The target is YoaA, a DinG family ATP-dependent helicase from Staphylococcus.

Target sequence: MGMATYAVVDLETTGNQLDFDDIIQIGITFVRNNQIIDTYHSMIRTNLEIPPFIQALTSIEENMLQQAPYFNQVAQEIYDKIKDCIFVAHNVDFDLNFIKKAFKDCNIQYRPKKVIDTLEIFKIAFPTDKSYH

Starting minibinder: MLDLEELVDKAFDYAEKELKDDEDYQVIIYVKPLDKDKDNDKDKPKHSLKVEVKNENRIYRLNILIYGSDSIDEILKEIDEFLKKIK

Structure prediction before any mutation:
Amino acid sequence: MGMATYAVVDLETTGNQLDFDDIIQIGITFVRNNQIIDTYHSMIRTNLEIPPFIQALTSIEENMLQQAPYFNQVAQEIYDKIKDCIFVAHNVDFDLNFIKKAFKDCNIQYRPKKVIDTLEIFKIAFPTDKSYH
Amino acid sequence: MLDLEELVDKAFDYAEKELKDDEDYQVIIYVKPLDKDKDNDKDKPKHSLKVEVKNENRIYRLNILIYGSDSIDEILKEIDEFLKKIK
């Protein structure tokens, strides 16, 4: 069957400034035929301090990241999983721009041809659904 | 009831068909639910739909309000007409 796979991406970052902030958590839910067929989750190590406001908002503290990979250590795995998927996020410009920059910093050009801003097209509940950033 | 996943999936299929000669395009579909406090008001839109097609030089946008009485075929026809104007 030629049904599309949707990669529903949810990122946590150290802040909202693309040039200065890092991804610290990535969650991806893969959907095909209105069913979850796979998931991916990783904390992402950063050399930046996590501002107290971000720690309060995300519940992510620096000690939770000490055993996490840097993005470049998981970049190829993530890319191979999402390169042929429709990219989906709430407020998609945020998540898409952050992940594109993270890939670019690893010399991977990620240019999804099909992108959706919303989770409400699916009839299923997502375990980590967030309706704002 | 309109199936938004079917609509979006078919909209992407139409884009691939109409834009196949432009390898460097990106299609972004925005679907926003509108206030549901007034149920079953057929005169109020249920969703807003934006279709954005962009490449290195240009951005094209279509904005559609989706009402409860709209069919997928009617919405896709409007999307197809938009895509044909881009070529």

All structures and binding effects here are computed rather than measured, so any of them may be mistaken.

The first variant makes V27->Y in the starting design, our initial template. V27 sits in the binder's first strand, where its backbone hydrogen-bonds to that of target K113 and V115. After this change, the binder is predicted to bind far more loosely. It no longer settles into a reliable position on the target, so there are no new contacts to inspect. My guess is that the ring is too bulky to let the strands pair.

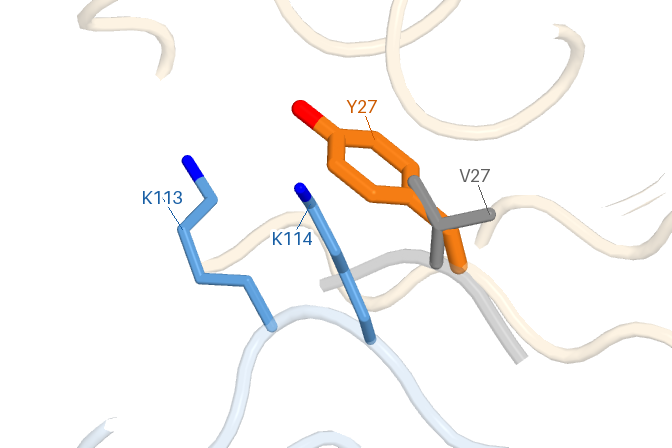
V27->Y beside target K113 and K114, with the old side chain in gray, the new one in orange and target residues in blue. Here and below, any dashes link polar atoms that lie close in one sampled model; a bond that most other predictions lack is treated as absent in the text.

Next comes E16->Q/E23->M/K36->D. E16, on the binder's first helix, forms a salt bridge with target K114; in the loops, E23 only grazes target K113 and K36 has no regular partner. If you make these changes, predicted binding drops sharply. The binder's placement becomes uncertain. Neutralizing the partner of K114 is a plausible cause, but I cannot separate it from the other two changes.

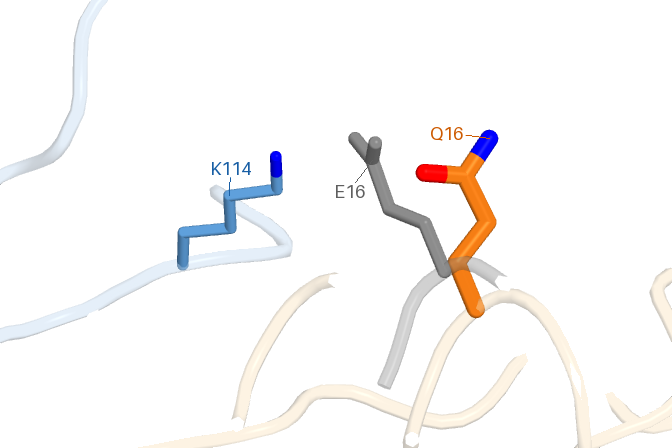
E16->Q next to target K114.

E23->M/V27->I/Y30->A alters the binder loop near target K113, the strand residue paired with target K113 and V115, and a tyrosine lying against target D117. The short version: likely much worse binding. No dependable arrangement of the complex emerges. Alanine removes a broad contact surface and isoleucine may crowd the paired strands, though the methionine could also contribute.

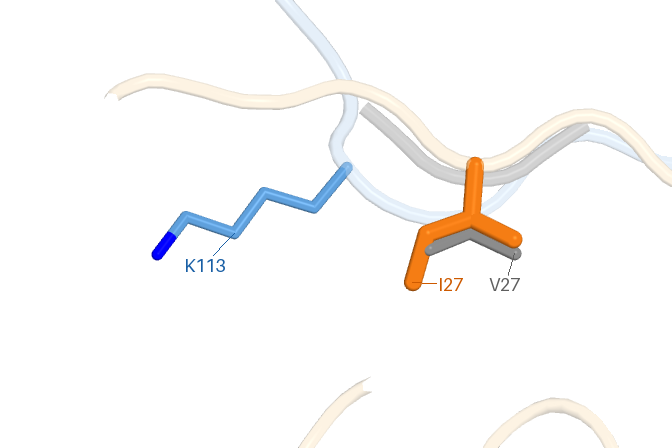
V27->I next to target K113.

In E23->I/Q26->E/I28->S, the same loop position changes along with two strand residues. Binder Q26 hydrogen-bonds to the backbone of target P112, and both Q26 and I28 rest against target V115. After these changes, the binder is expected to hold on far more weakly. Its docking is unresolved. Glutamate cannot donate a hydrogen bond as glutamine can, and serine offers V115 little nonpolar surface; either might matter.

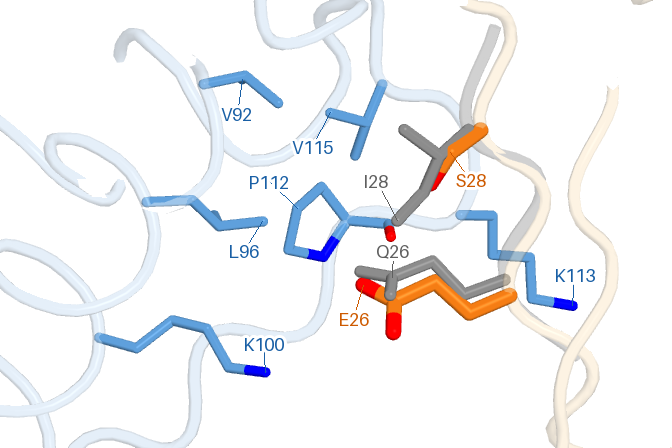
Q26->E/I28->S laid onto the template's pose, with target V92, L96, K100, P112, K113 and V115.

E23->Y stands alone, replacing the loop glutamate that brushes target K113. If you make this change, modelled binding goes down. The tyrosine finds no lasting partner on the target, and the contacts do not explain the loss. Possibly an acidic loop is useful at longer range, near the basic target residues R111, K113 and K114.

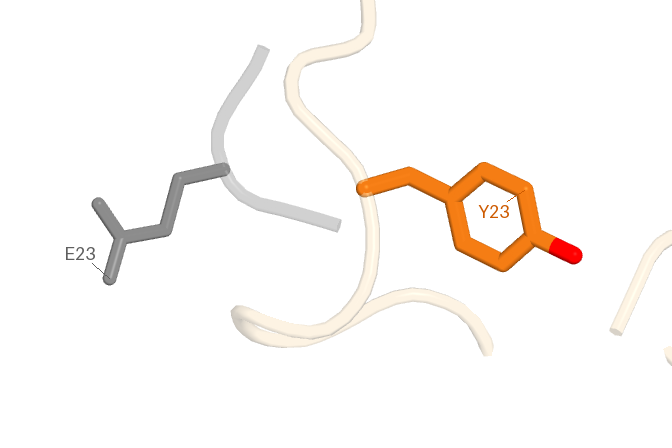
E23->Y, with the old binder laid onto the new pose and no target residue near enough to draw.

I28->V trims one carbon from the binder side chain that leans on target V115. In short, binding is likely worse. Valine still reaches V115, while binder E16 loses its close packing against target K114. A slightly poorer fit along the strand could be responsible, but the contacts offer no firm explanation.

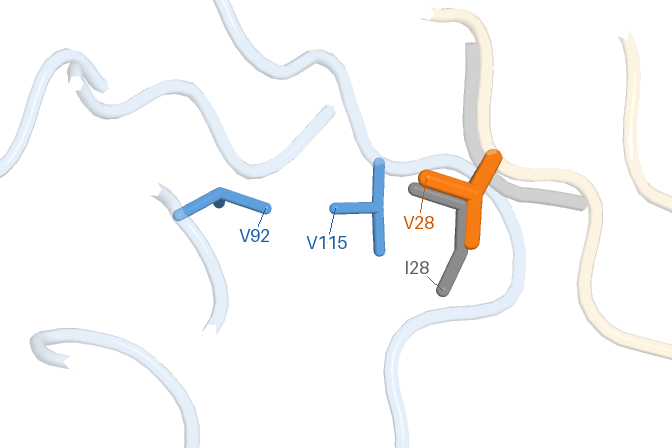
I28->V with target V92 and V115.

K36->Y puts an aromatic ring on a binder loop, at a position with no consistent hold on the target. After the change, the binder likely binds much as before. The tyrosine is just as unengaged as the lysine, which presumably explains the indifference. The template keeps K36.

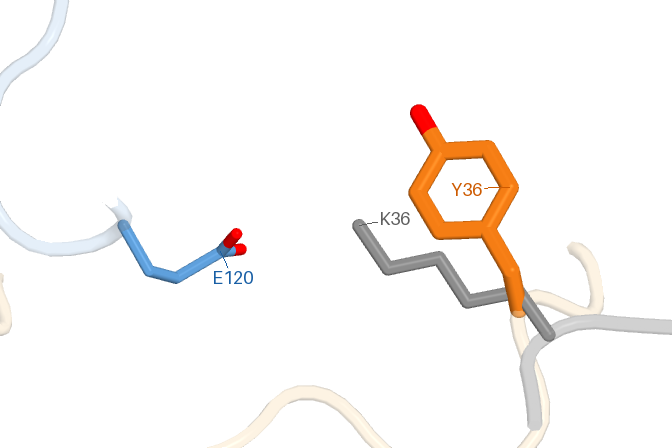
K36->Y in the vicinity of target E120.

V31->Q changes a binder strand residue that pairs with the backbone of target D117 and meets target T118 through both packing and a backbone hydrogen bond. With glutamine here, predicted binding falls steeply. Those contacts give way to one with target I121. Binder D9 gains a hydrogen bond to target Y6, but binder D3 loses its salt bridge to target K123 and E16 again eases away from target K114. I suspect a flexible, polar amide is a poor substitute for valine's nonpolar surface.

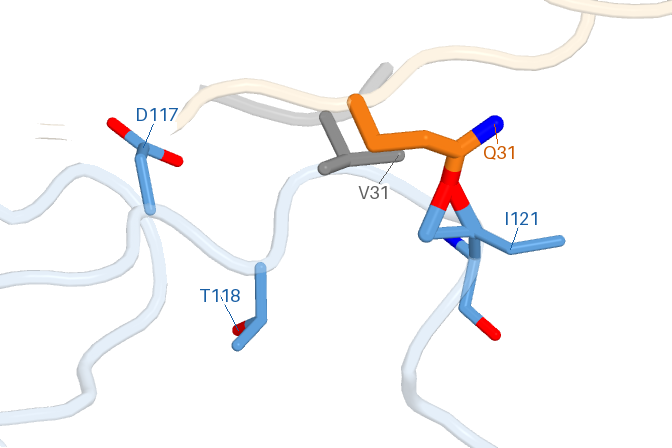
V31->Q among target D117, T118 and I121.

One residue back, Y30->L replaces the binder ring that lies against target D117. The prediction, in brief: much worse binding. The binder cannot be placed with any certainty. Leucine is hydrophobic too, so the site probably needs something more particular, such as tyrosine's flat face or its hydroxyl. That would also fit the result for the variant containing Y30->A.

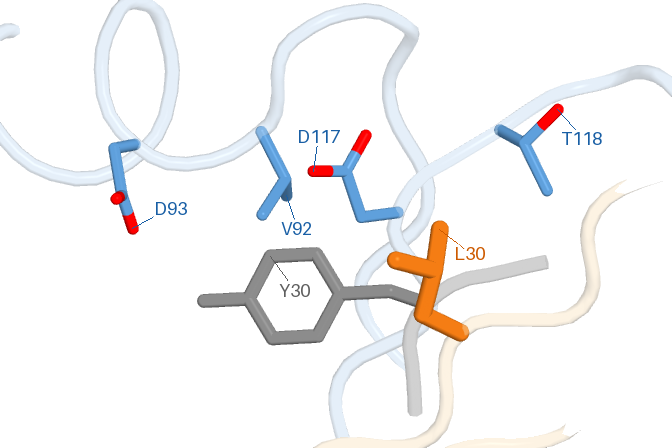
Y30->L with target V92, D93, D117 and T118.

L4->A/E16->H/P33->F spans the binder's helix and strand. L4 touches target I121, E16 pairs with the charge of target K114, and P33 sits against target E120. After these changes, the binder is modelled to bind far more loosely. There is no trustworthy complex to read. Lost hydrophobic contact, a lost salt bridge and crowding by phenylalanine are all candidates.

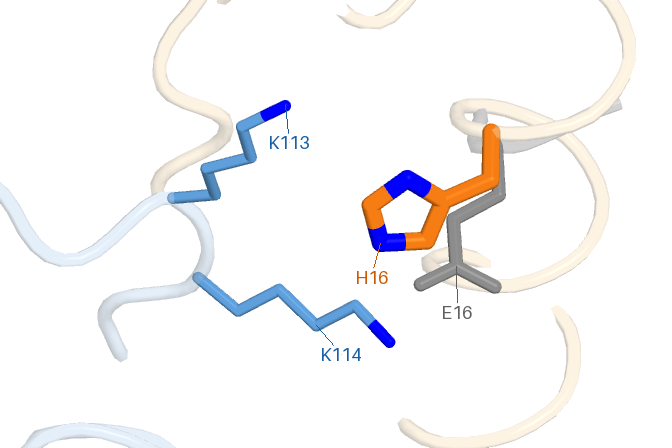
E16->H laid onto the template's pose, beside target K113 and K114.

V31->Y returns to the binder valine that meets target D117 and T118. If you put tyrosine here, computed binding stays about where it was. The backbone hydrogen bonds survive, and the ring trades packing against T118 for target E120 and I124. Binder D9 picks up target Y6 while binder D3 lets go of target K123. The gains and losses seem to cancel, and the starting design remains the template.

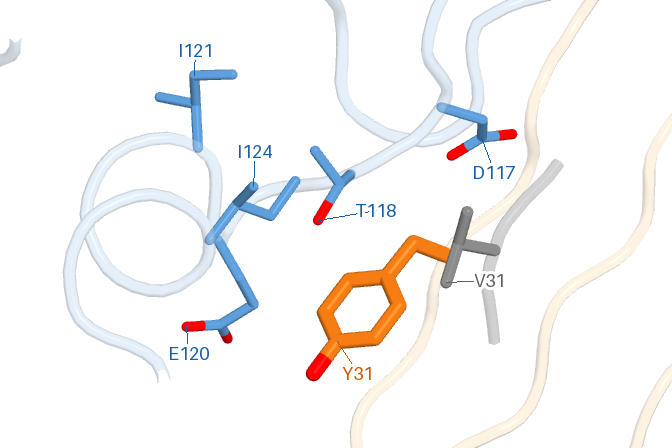
V31->Y with target D117, T118, E120, I121 and I124.

I29->L moves a side-chain branch in the middle of the binder strand, where the backbone pairs with target V115 and D117. The short version: likely better binding. The pairing is unchanged, but binder V8 now touches target I121 and binder K36 forms a salt bridge with target E120, while E16 packs less closely against target K114. Leucine may let the helix and strand seat a little differently, an indirect benefit. This variant becomes the template.

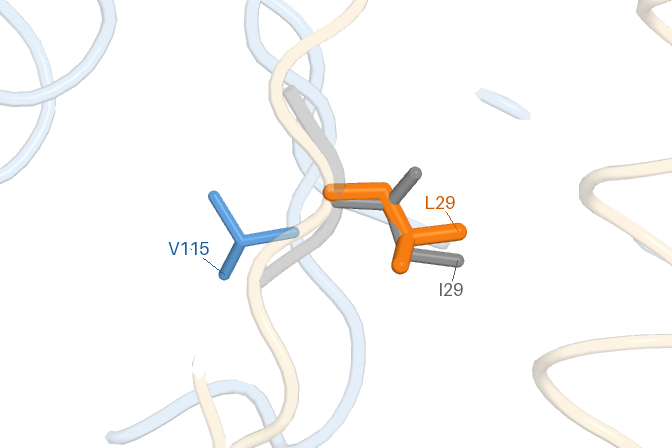
I29->L next to target V115.

With L29 in place, V31->Q is tried again, and the valine it replaces still engages target D117 and T118. After the change, the binder is predicted to bind far more weakly than the new template. This time the pairing with D117 holds, but both the hydrogen bond and the packing with T118 disappear. Tyrosine found substitute packing on the target helix, whereas glutamine apparently cannot compensate in either background.

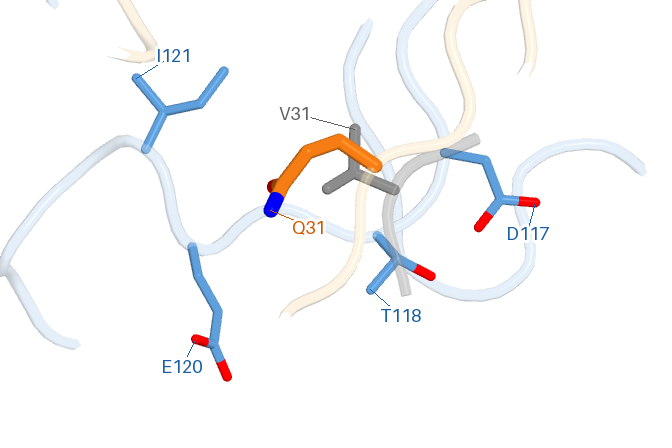
V31->Q with target D117, T118, E120 and I121.

I28->T puts a smaller, hydroxyl-bearing residue where the binder's isoleucine rests on target V115. If you make this change, predicted binding goes up. Threonine keeps the V115 contact. Binder Q26 shifts its hydrogen bond from the backbone of target P112 to target K100, and the bridge from binder K36 to target E120 is lost. Size alone is an unlikely reason, since similarly shaped valine fared worse. The hydroxyl may suit this spot, though valine was tried before L29 arrived. T28 joins the template.

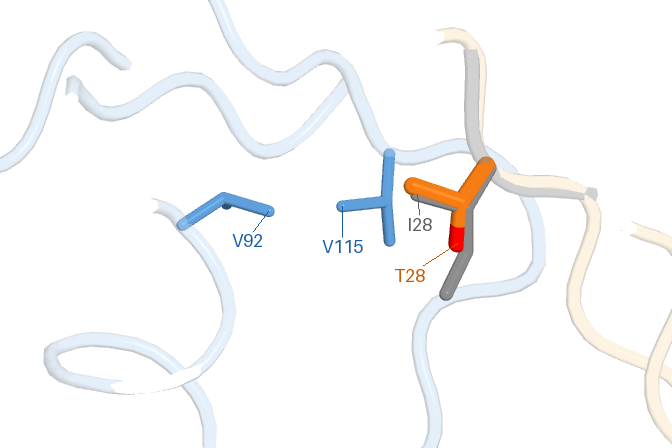
I28->T with target V92 and V115.

E5->M/D9->E/V31->I changes both helix and strand. In the current template, binder E5 only skims target Y6, N34, I121 and F122, D9 skims target A4 and Y6, and V31 holds target D117 and T118. Put briefly, binding likely improves. M5 nestles against Y6, I121 and F122, and E9 hydrogen-bonds to Y6. I31 keeps the D117 pairing and T118 packing, without the hydrogen bond to T118. Binder Y30 gains contact with target D93, and binder D3 loses its bridge to target K123.

Methionine plausibly suits that hydrophobic patch better than a carboxylate, and the longer acid at position 9 may reach the tyrosine hydroxyl more easily. No change can be credited alone, and all three pass into the template.

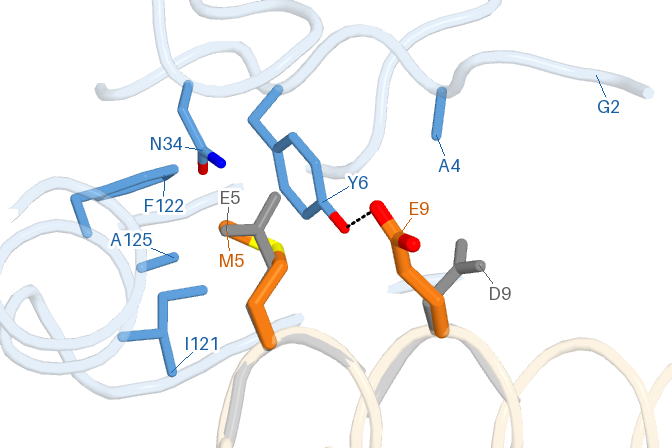
E5->M/D9->E with target residues including Y6, N34, I121 and F122.

L4->I/V8->I/P33->S alters binder residues that touch target I121, I116 and E120, respectively. After these changes, the binder likely binds about as well as before. Each new residue keeps its predecessor's partner. Binder I31 slides from target T118 to I121, and binder Y30 loses its packing and a hydrogen bond with target D93. These positions seem to tolerate modest reshaping, at least in combination, but the changes are not kept.

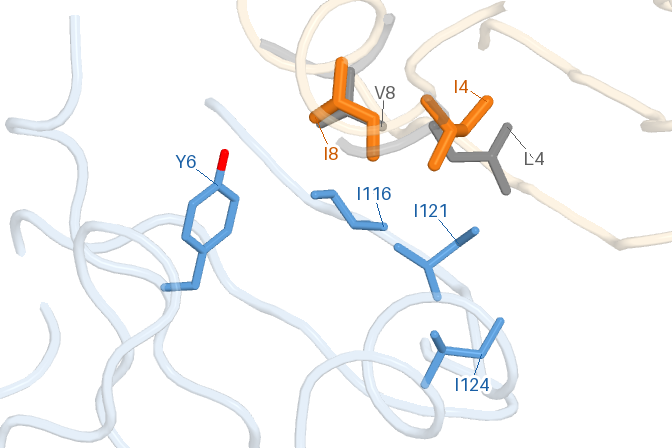
L4->I/V8->I with target Y6, I116, I121 and I124.

K32->E reverses the charge of a binder strand residue that has no persistent target contact. If you make this swap, expected binding essentially stays put. Glutamate finds no partner either, which probably explains the result. Binder Y30 releases target D93 and binder I31 releases target T118 at no evident cost. The template keeps K32.

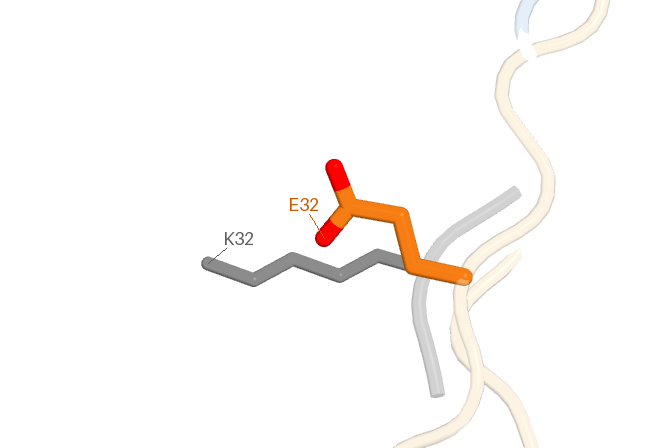
K32->E, with no target residue near enough to draw.

The best design overall therefore carries E5->M/D9->E/I28->T/I29->L/V31->I. It is predicted to bind far better than the starting design, and its interface is modelled with confidence.

Final sequence: MLDLMELVEKAFDYAEKELKDDEDYQVTLYIKPLDKDKDNDKDKPKHSLKVEVKNENRIYRLNILIYGSDSIDEILKEIDEFLKKIK

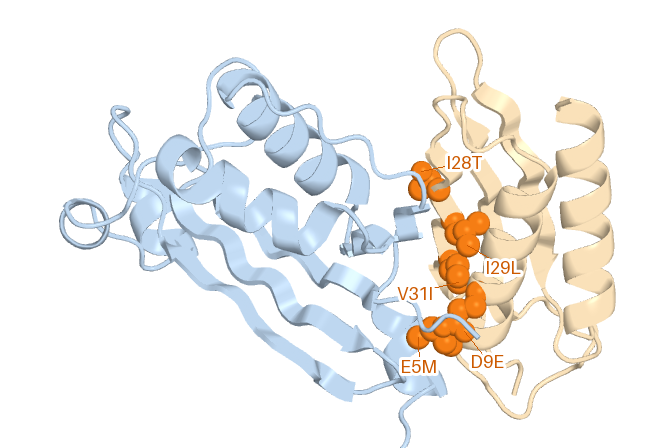
The whole final complex, with the target in pale blue, the binder in pale orange and side chains that differ from the start as orange spheres.

The predictions favor a binder that pairs a strand with target residues K113 to D117, using the backbone at positions 27, 29 and 31. Side chains matter even there: compact valine at 27, leucine over isoleucine at 29, and a residue with good nonpolar surface at 31, such as valine, isoleucine or tyrosine. Alongside them, the favored binder has Q26 reaching target K100, T28 against target V115, and Y30 across target D93 and D117.

On the binder helix, the predictions favor hydrophobic residues at 4, 5, 8 and 12, covering target Y6, I86, I116, I121 and F122. Acidic residues border that patch, with E9 hydrogen-bonding to target Y6, E16 bridging to target K114, and loop residue D24 bridging to target R111. Binder positions 32 and 36 appear permissive. The changes to avoid are tyrosine at 23 or 27, leucine at 30, glutamine at 31 and, at least beside I29, valine at 28. Replacing E16 or Q26 also looks risky, although that evidence comes only from combined changes.